# Nanobody designs against a gamma-butyrobetaine hydroxylase-like domain

The target is a bacterial gamma-butyrobetaine hydroxylase-like N-terminal domain-containing protein.

Target sequence: MSPQKLEIENSDTLKITWNDNSVDKIKLVDLRKNCPCAICSSQEPGSDEMIVRRYIDSQVQVASISPVGQYAINIIWKDGHNTGIYEYDYLKELAGKFKVN

Starting nanobody, numbered sequentially along the chain: QVQLQESGGGLVQPGGSLRLSCAASGLTSSTRALGWFRQAPGKEREFVAMINWRGGNTDYADSVKGRFTISRDNGKNTVYLQMDSLKPEDTAVYYCAAAPFFIEGVGNEESFDSWGQGTQVTVSS

In silico complex, binder last:
Amino acid sequence: MSPQKLEIENSDTLKITWNDNSVDKIKLVDLRKNCPCAICSSQEPGSDEMIVRRYIDSQVQVASISPVGQYAINIIWKDGHNTGIYEYDYLKELAGKFKVN
Amino acid sequence: QVQLQESGGGLVQPGGSLRLSCAASGLTSSTRALGWFRQAPGKEREFVAMINWRGGNTDYADSVKGRFTISRDNGKNTVYLQMDSLKPEDTAVYYCAAAPFFIEGVGNEESFDSWGQGTQVTVSS
Repeated sequence: MSPQKLEIENSDTLKITWNDNSVDKIKLVDLRKNCPCAICSSQEPGSDEMIVRRYIDSQVQVASISPVGQYAINIIWKDGHNTGIYEYDYLKELAGKFKVN
Repeated sequence: QVQLQESGGGLVQPGGSLRLSCAASGLTSSTRALGWFRQAPGKEREFVAMINWRGGNTDYADSVKGRFTISRDNGKNTVYLQMDSLKPEDTAVYYCAAAPFFIEGVGNEESFDSWGQGTQVTVSS
């Protein structure tokens, strides 16, 4: 499964139209919180102290999106963070986990 | 490997029209968008237009809306850029590009993974 269209909705949501015409939406803040790069993934998400991360606007606003092979996208954030490679299966997982109400 | 070849550039007077063509070969099932960028001397390459290869949706830069029209010929694997009401500021090298998905609003040249060699358009002052 691969995307056919990507767009930013309401300045806070990535809308993905997949090649089977299904649609997923993921909040940009949830994409940033779950960035899969080595630095971001080294955070201890299961800490009992309930680590709360504060994000400024540029950390959760997209500067650009580019393809990585035929299996992922790279999201470049306006704060310059550009090391997150989101596989299409991972995007589907995040969309299911963080359903937009 | 996707290969893109631009043609149709040239010299035109202000107010005139020109039609660029981009012949594509090696398109894969993962190619979803084709588009045009341009680069004027001393400036960064800028987005002009793109078309969703599957659905026909288009997106345009604000500077060319209403003057330029992107279109495709599926039988020839060819994308066209019809440029009307040309201005001296449209003078640039025009590049054809391809991408694995259609990106609305947040695409830039890094969103495109295949590029042509460019064709010069000169609008005489």

Every structure and binding effect described here is a computational prediction, not a measurement.

## 1. S111→I and D113→W

Swapping S111→I and D113→W in the binder's CDR3 gives a design that underperforms the starting nanobody in silico. Two small polar side chains become larger, hydrophobic ones, which generally pay off only if they can be buried. Neither design is placed reliably on the target, so contacts cannot explain the loss. The start remains the incumbent, meaning the best design so far.

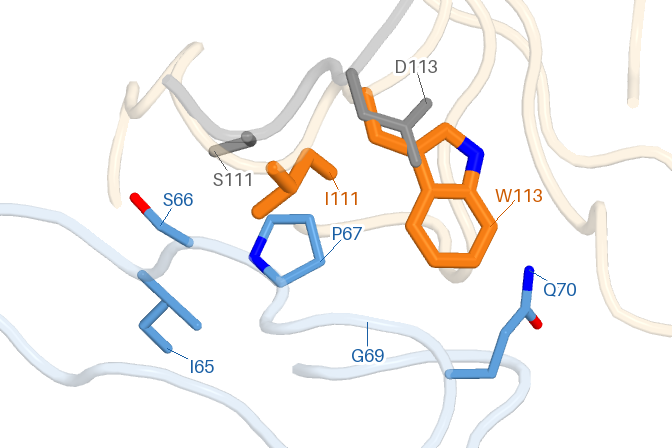
S111→I and D113→W with target I65, S66, P67, G69 and Q70, showing old side chains in gray, new ones in orange and target residues in blue. Throughout, dashed lines are the polar contacts of just the one model drawn; the description keeps to bonds found in a majority of the models.

## 2. P100→D

P100→D, also in CDR3, is a predicted loss. The binding position stays uncertain before and after. Aspartate adds a charge and removes the ring with which proline restrains the backbone, and either change could be responsible.

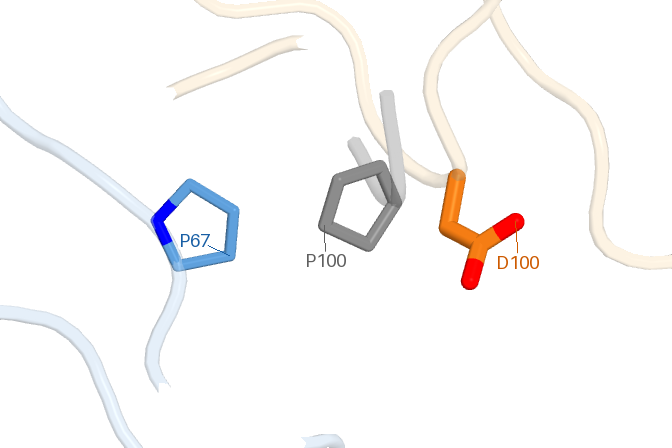
P100→D with target P67.

## 3. V106→R and N108→I

With V106→R and N108→I in CDR3, the nanobody is less likely to bind, by the model. One swap turns a hydrophobic residue into a charged one, and the other turns a polar residue hydrophobic. There is no dependable pose to interpret, and their effects cannot be separated.

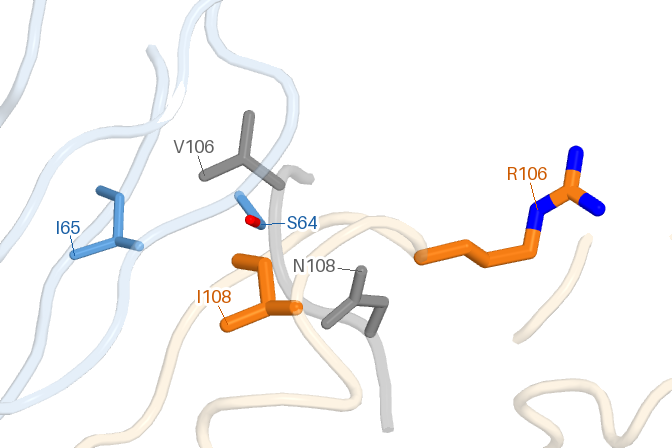
V106→R and N108→I with target S64 and I65, the old binder overlaid on the new pose.

## 4. P100→S

The CDR3 swap P100→S underperforms in silico, again without a trustworthy pose. Serine is small and neutral, so charge alone is unlikely to explain the trouble at this position. Both replacements remove the proline ring, which suggests that its shape or stiffness is useful.

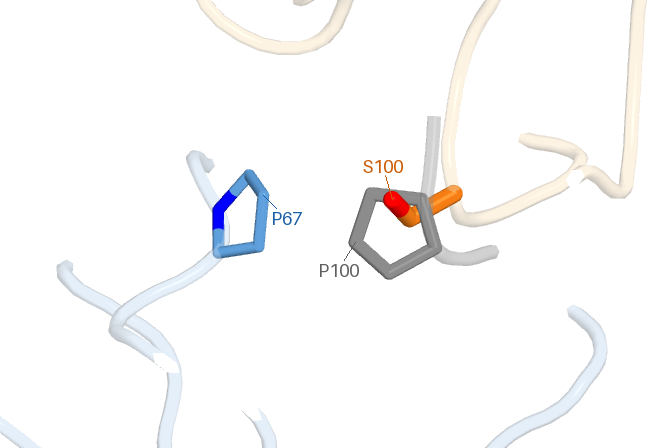
P100→S with target P67.

## 5. F101→E

F101→E brings a predicted loss. It replaces an aromatic ring in CDR3 with a carboxylate, which is costly to bury. The binder may need a hydrophobic group here, although the model cannot place either version well enough to show it.

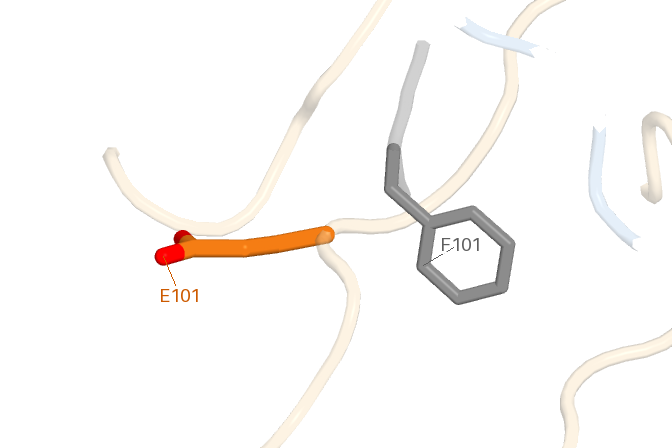
F101→E, with the old binder overlaid on the new pose and no target residue near enough to draw.

## 6. S111→I

On its own, S111→I leaves the binder less likely to bind, by the model. This CDR3 swap could therefore account for some of the loss in design 1, while the effect of D113→W remains unknown. Branched isoleucine may fit the loop less well than serine, but the pose is too uncertain to tell. The starting sequence is still the incumbent.

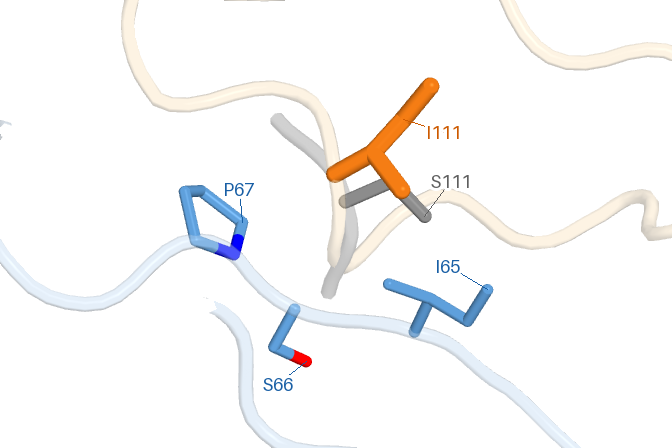
S111→I with target I65, S66 and P67.

## 7. N52→D and R54→N

The CDR2 pair N52→D and R54→N outperforms the start in silico and becomes the incumbent. The model now settles on a pose, with CDR3 lying along a target strand, yet neither D52 nor N54 keeps a consistent contact with the target.

Together the swaps add a negative charge and remove a positive one. They may act indirectly, through electrostatics or loop shape, but the contacts do not explain the gain and neither swap can be credited alone.

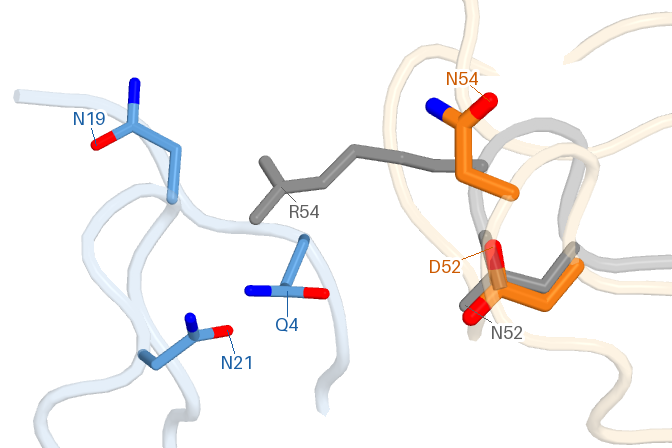
N52→D and R54→N with target Q4, N19 and N21.

## 8. F102→D and V106→A

Combining F102→D and V106→A in CDR3 causes a large predicted loss. In the incumbent, binder F102 forms backbone hydrogen bonds with target Q4 and L6 and rests against K5. Binder V106 sits against a hydrophobic patch made of target I8, V62 and I65.

After the swaps, the model no longer finds a reliable pose. Both remove nonpolar surface, which probably undermines the loop's hold, though their shares of the loss are unknown.

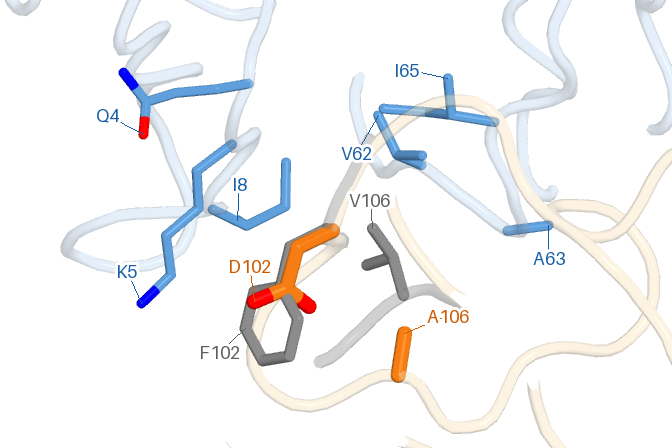
F102→D and V106→A with target Q4, K5, I8, V62, A63 and I65.

## 9. F101→L

F101→L underperforms the incumbent in silico. The CDR3 phenylalanine spans target P3, Q4, L6, P67 and I73, whereas leucine keeps P3, Q4 and L6 but no longer reaches P67 or I73. Binder I103 picks up a contact with P67, evidently without making up the difference.

With both glutamate and leucine faring worse, this largely nonpolar site appears to favor the size and flat face of an aromatic ring. F101 stays.

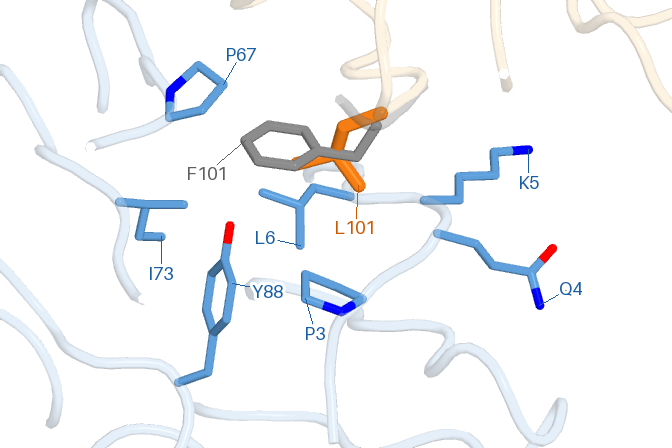
F101→L with target P3, Q4, K5, L6, P67, I73 and Y88.

## 10. G107→N

G107→N in CDR3 yields a predicted gain and is carried forward. Glycine has no persistent target contact, and asparagine only grazes target A63, S64 and I65.

More changes around it. Binder E104 gains a backbone hydrogen bond with target I8, V106 meets A63, and E110 meets S64, while S111 loses a hydrogen bond to the backbone of I65. Replacing flexible glycine may help by settling the loop into a better shape.

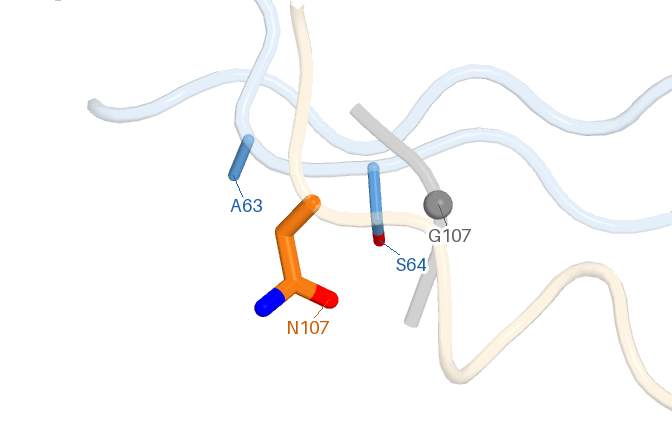
G107→N with target A63 and S64.

## 11. E104→L

E104→L in CDR3 performs about level with the incumbent in silico. Binder E104 lies against target K5 and forms a salt bridge with it, but also sits near the like-charged E7. Leucine makes nonpolar contact with both K5 and E7 and keeps the backbone hydrogen bonds to L6 and I8.

Losing an attraction and a repulsion together may roughly cancel out. The incumbent keeps E104.

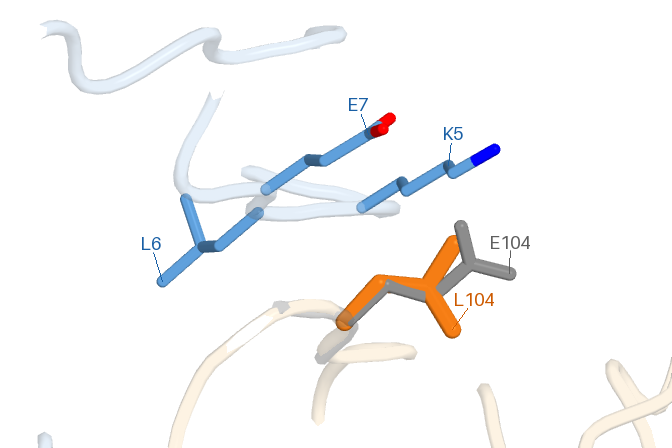
E104→L with target K5, L6 and E7.

## 12. N107→P

N107→P makes the nanobody far less likely to bind, by the model. The light CDR3 contacts with target A63, S64 and I65 disappear at this position. Binder E104 also loses its backbone hydrogen bond with I8, E110 leaves S64, and S111 loses its backbone-to-backbone bond with I65.

S111 gains a different hydrogen bond to the I65 backbone, and binder N57 gains one to target K5, but these do not compensate. Proline probably forces a bend that pulls its neighbors out of alignment, so N107 stays.

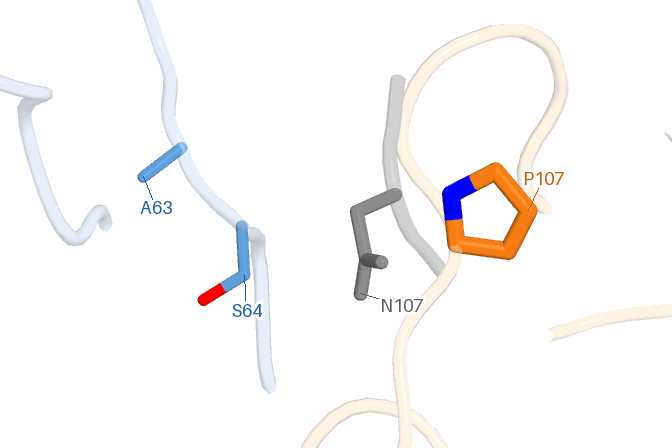
N107→P with target A63 and S64.

## 13. I103→L

The CDR3 swap I103→L outperforms in silico, giving a new incumbent. Isoleucine only brushes target L6 and I65, while leucine nestles against both. The two side chains are the same size, but leucine branches farther from the backbone, which plausibly lets it fill this hydrophobic spot better.

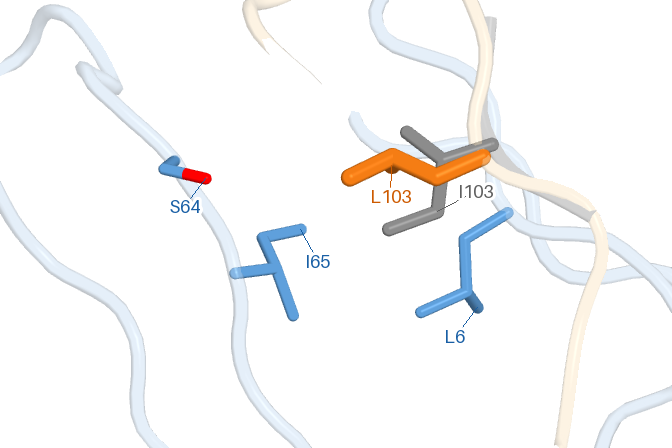
I103→L with target L6, S64 and I65.

## 14. F102→N and D113→E

Together, F102→N and D113→E in CDR3 produce a large predicted loss. The contact partners do not reveal why: N102 retains the backbone hydrogen bonds with target Q4 and L6 and the contact with K5, and E113 lies against target P67 as D113 does.

Both designs that make position 102 polar fare much worse, hinting that the ring covers K5 better or supports the loop. Each carries a second swap, however, so this remains tentative.

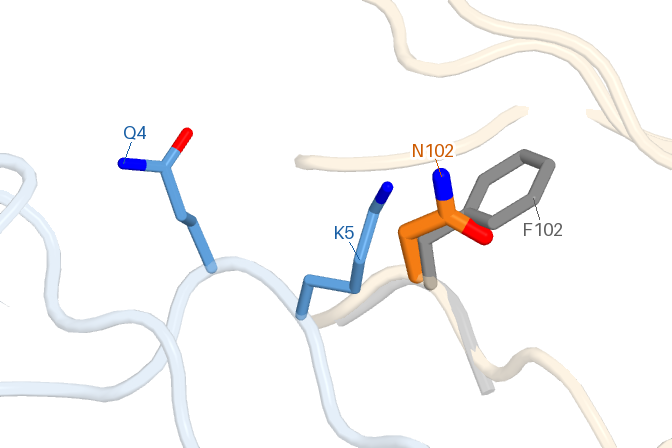
F102→N with target Q4 and K5.

## 15. P100→F and G105→A

The design with P100→F and G105→A in CDR3 underperforms by a wide margin in silico. In the incumbent, binder P100 rests on target P67 and G105 lightly touches I8. With the swaps, the pose becomes unreliable.

Another loss without P100 fits a role for proline in shaping the loop. Alanine could also be at fault, since it cannot adopt all of glycine's backbone angles. Neither swap is kept.

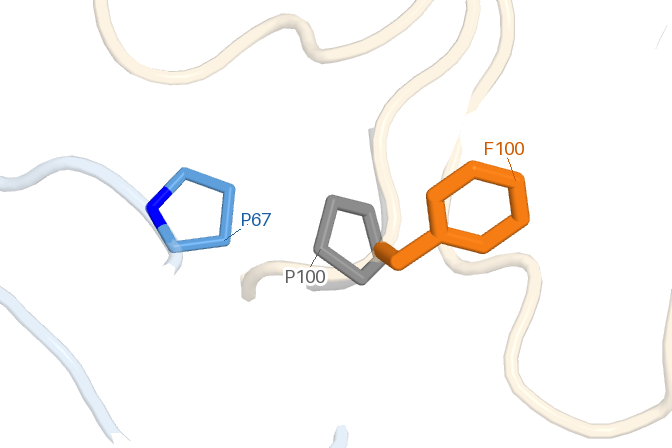
P100→F with target P67, the variant overlaid on the earlier design's pose.

## 16. E104→L

E104→L, now made alongside L103, is a predicted gain and is kept. As before, it removes both the salt bridge with target K5 and the like-charge approach to E7, while preserving the backbone hydrogen bonds to L6 and I8. This time leucine lies against E7 but not K5.

The only sequence difference from design 11 is I103→L, so the neighbor may alter how this stretch of CDR3 sits, though the contacts do not settle it. A swap's predicted value can depend on its surroundings.

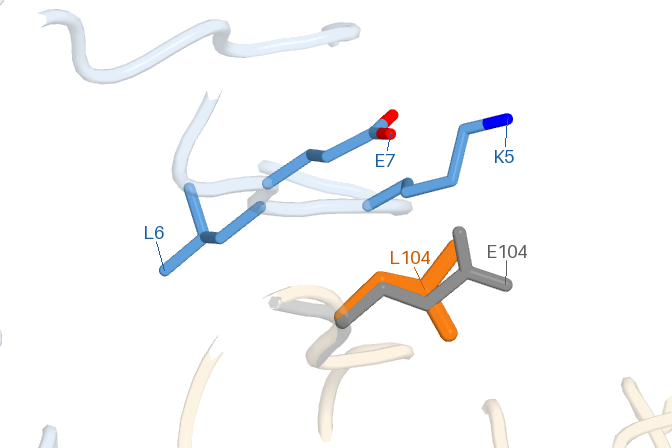
E104→L with target K5, L6 and E7.

## What the predictions favor

Design 16 is the best overall, carrying N52→D, R54→N, I103→L, E104→L and G107→N. It far outperforms the start in silico, and its interface is modelled with confidence.

Final sequence: QVQLQESGGGLVQPGGSLRLSCAASGLTSSTRALGWFRQAPGKEREFVAMIDWNGGNTDYADSVKGRFTISRDNGKNTVYLQMDSLKPEDTAVYYCAAAPFFLLGVNNEESFDSWGQGTQVTVSS

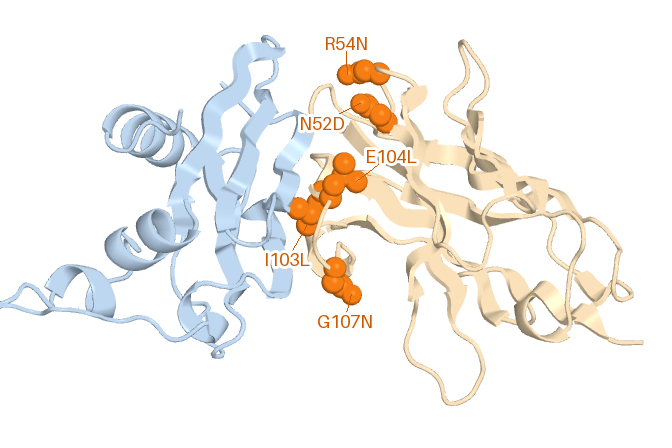
The final complex, with the target in pale blue, the binder in pale orange and side chains that differ from the start as orange spheres.

The predictions favor a CDR3 that pairs with the target's backbone. Binder F102 hydrogen-bonds this way to target Q4 and L6, L104 to L6 and I8, and S111 to I65. Hydrophobic side chains fill in around these bonds: aromatic F101 against target P3, Q4, L6, I65, P67 and I73, leucine at 103 against L6 and I65, and V106 against I8 and V62. Once L103 is present, uncharged leucine is preferred at 104, beside target E7.

Around this core, binder P100 and D113 rest on target P67, E110 meets S64, and R32 in CDR1 hydrogen-bonds to Q4. Asparagine at 107 and the D52/N54 pair are also favored, probably for indirect reasons.

The model disfavors replacing P100, putting a smaller or charged residue at 101, proline at 107 and, at least in the starting sequence, isoleucine at 111. On the weaker evidence of paired swaps, it also argues against polar residues at 102, a smaller or charged residue at 106, and giving up G105.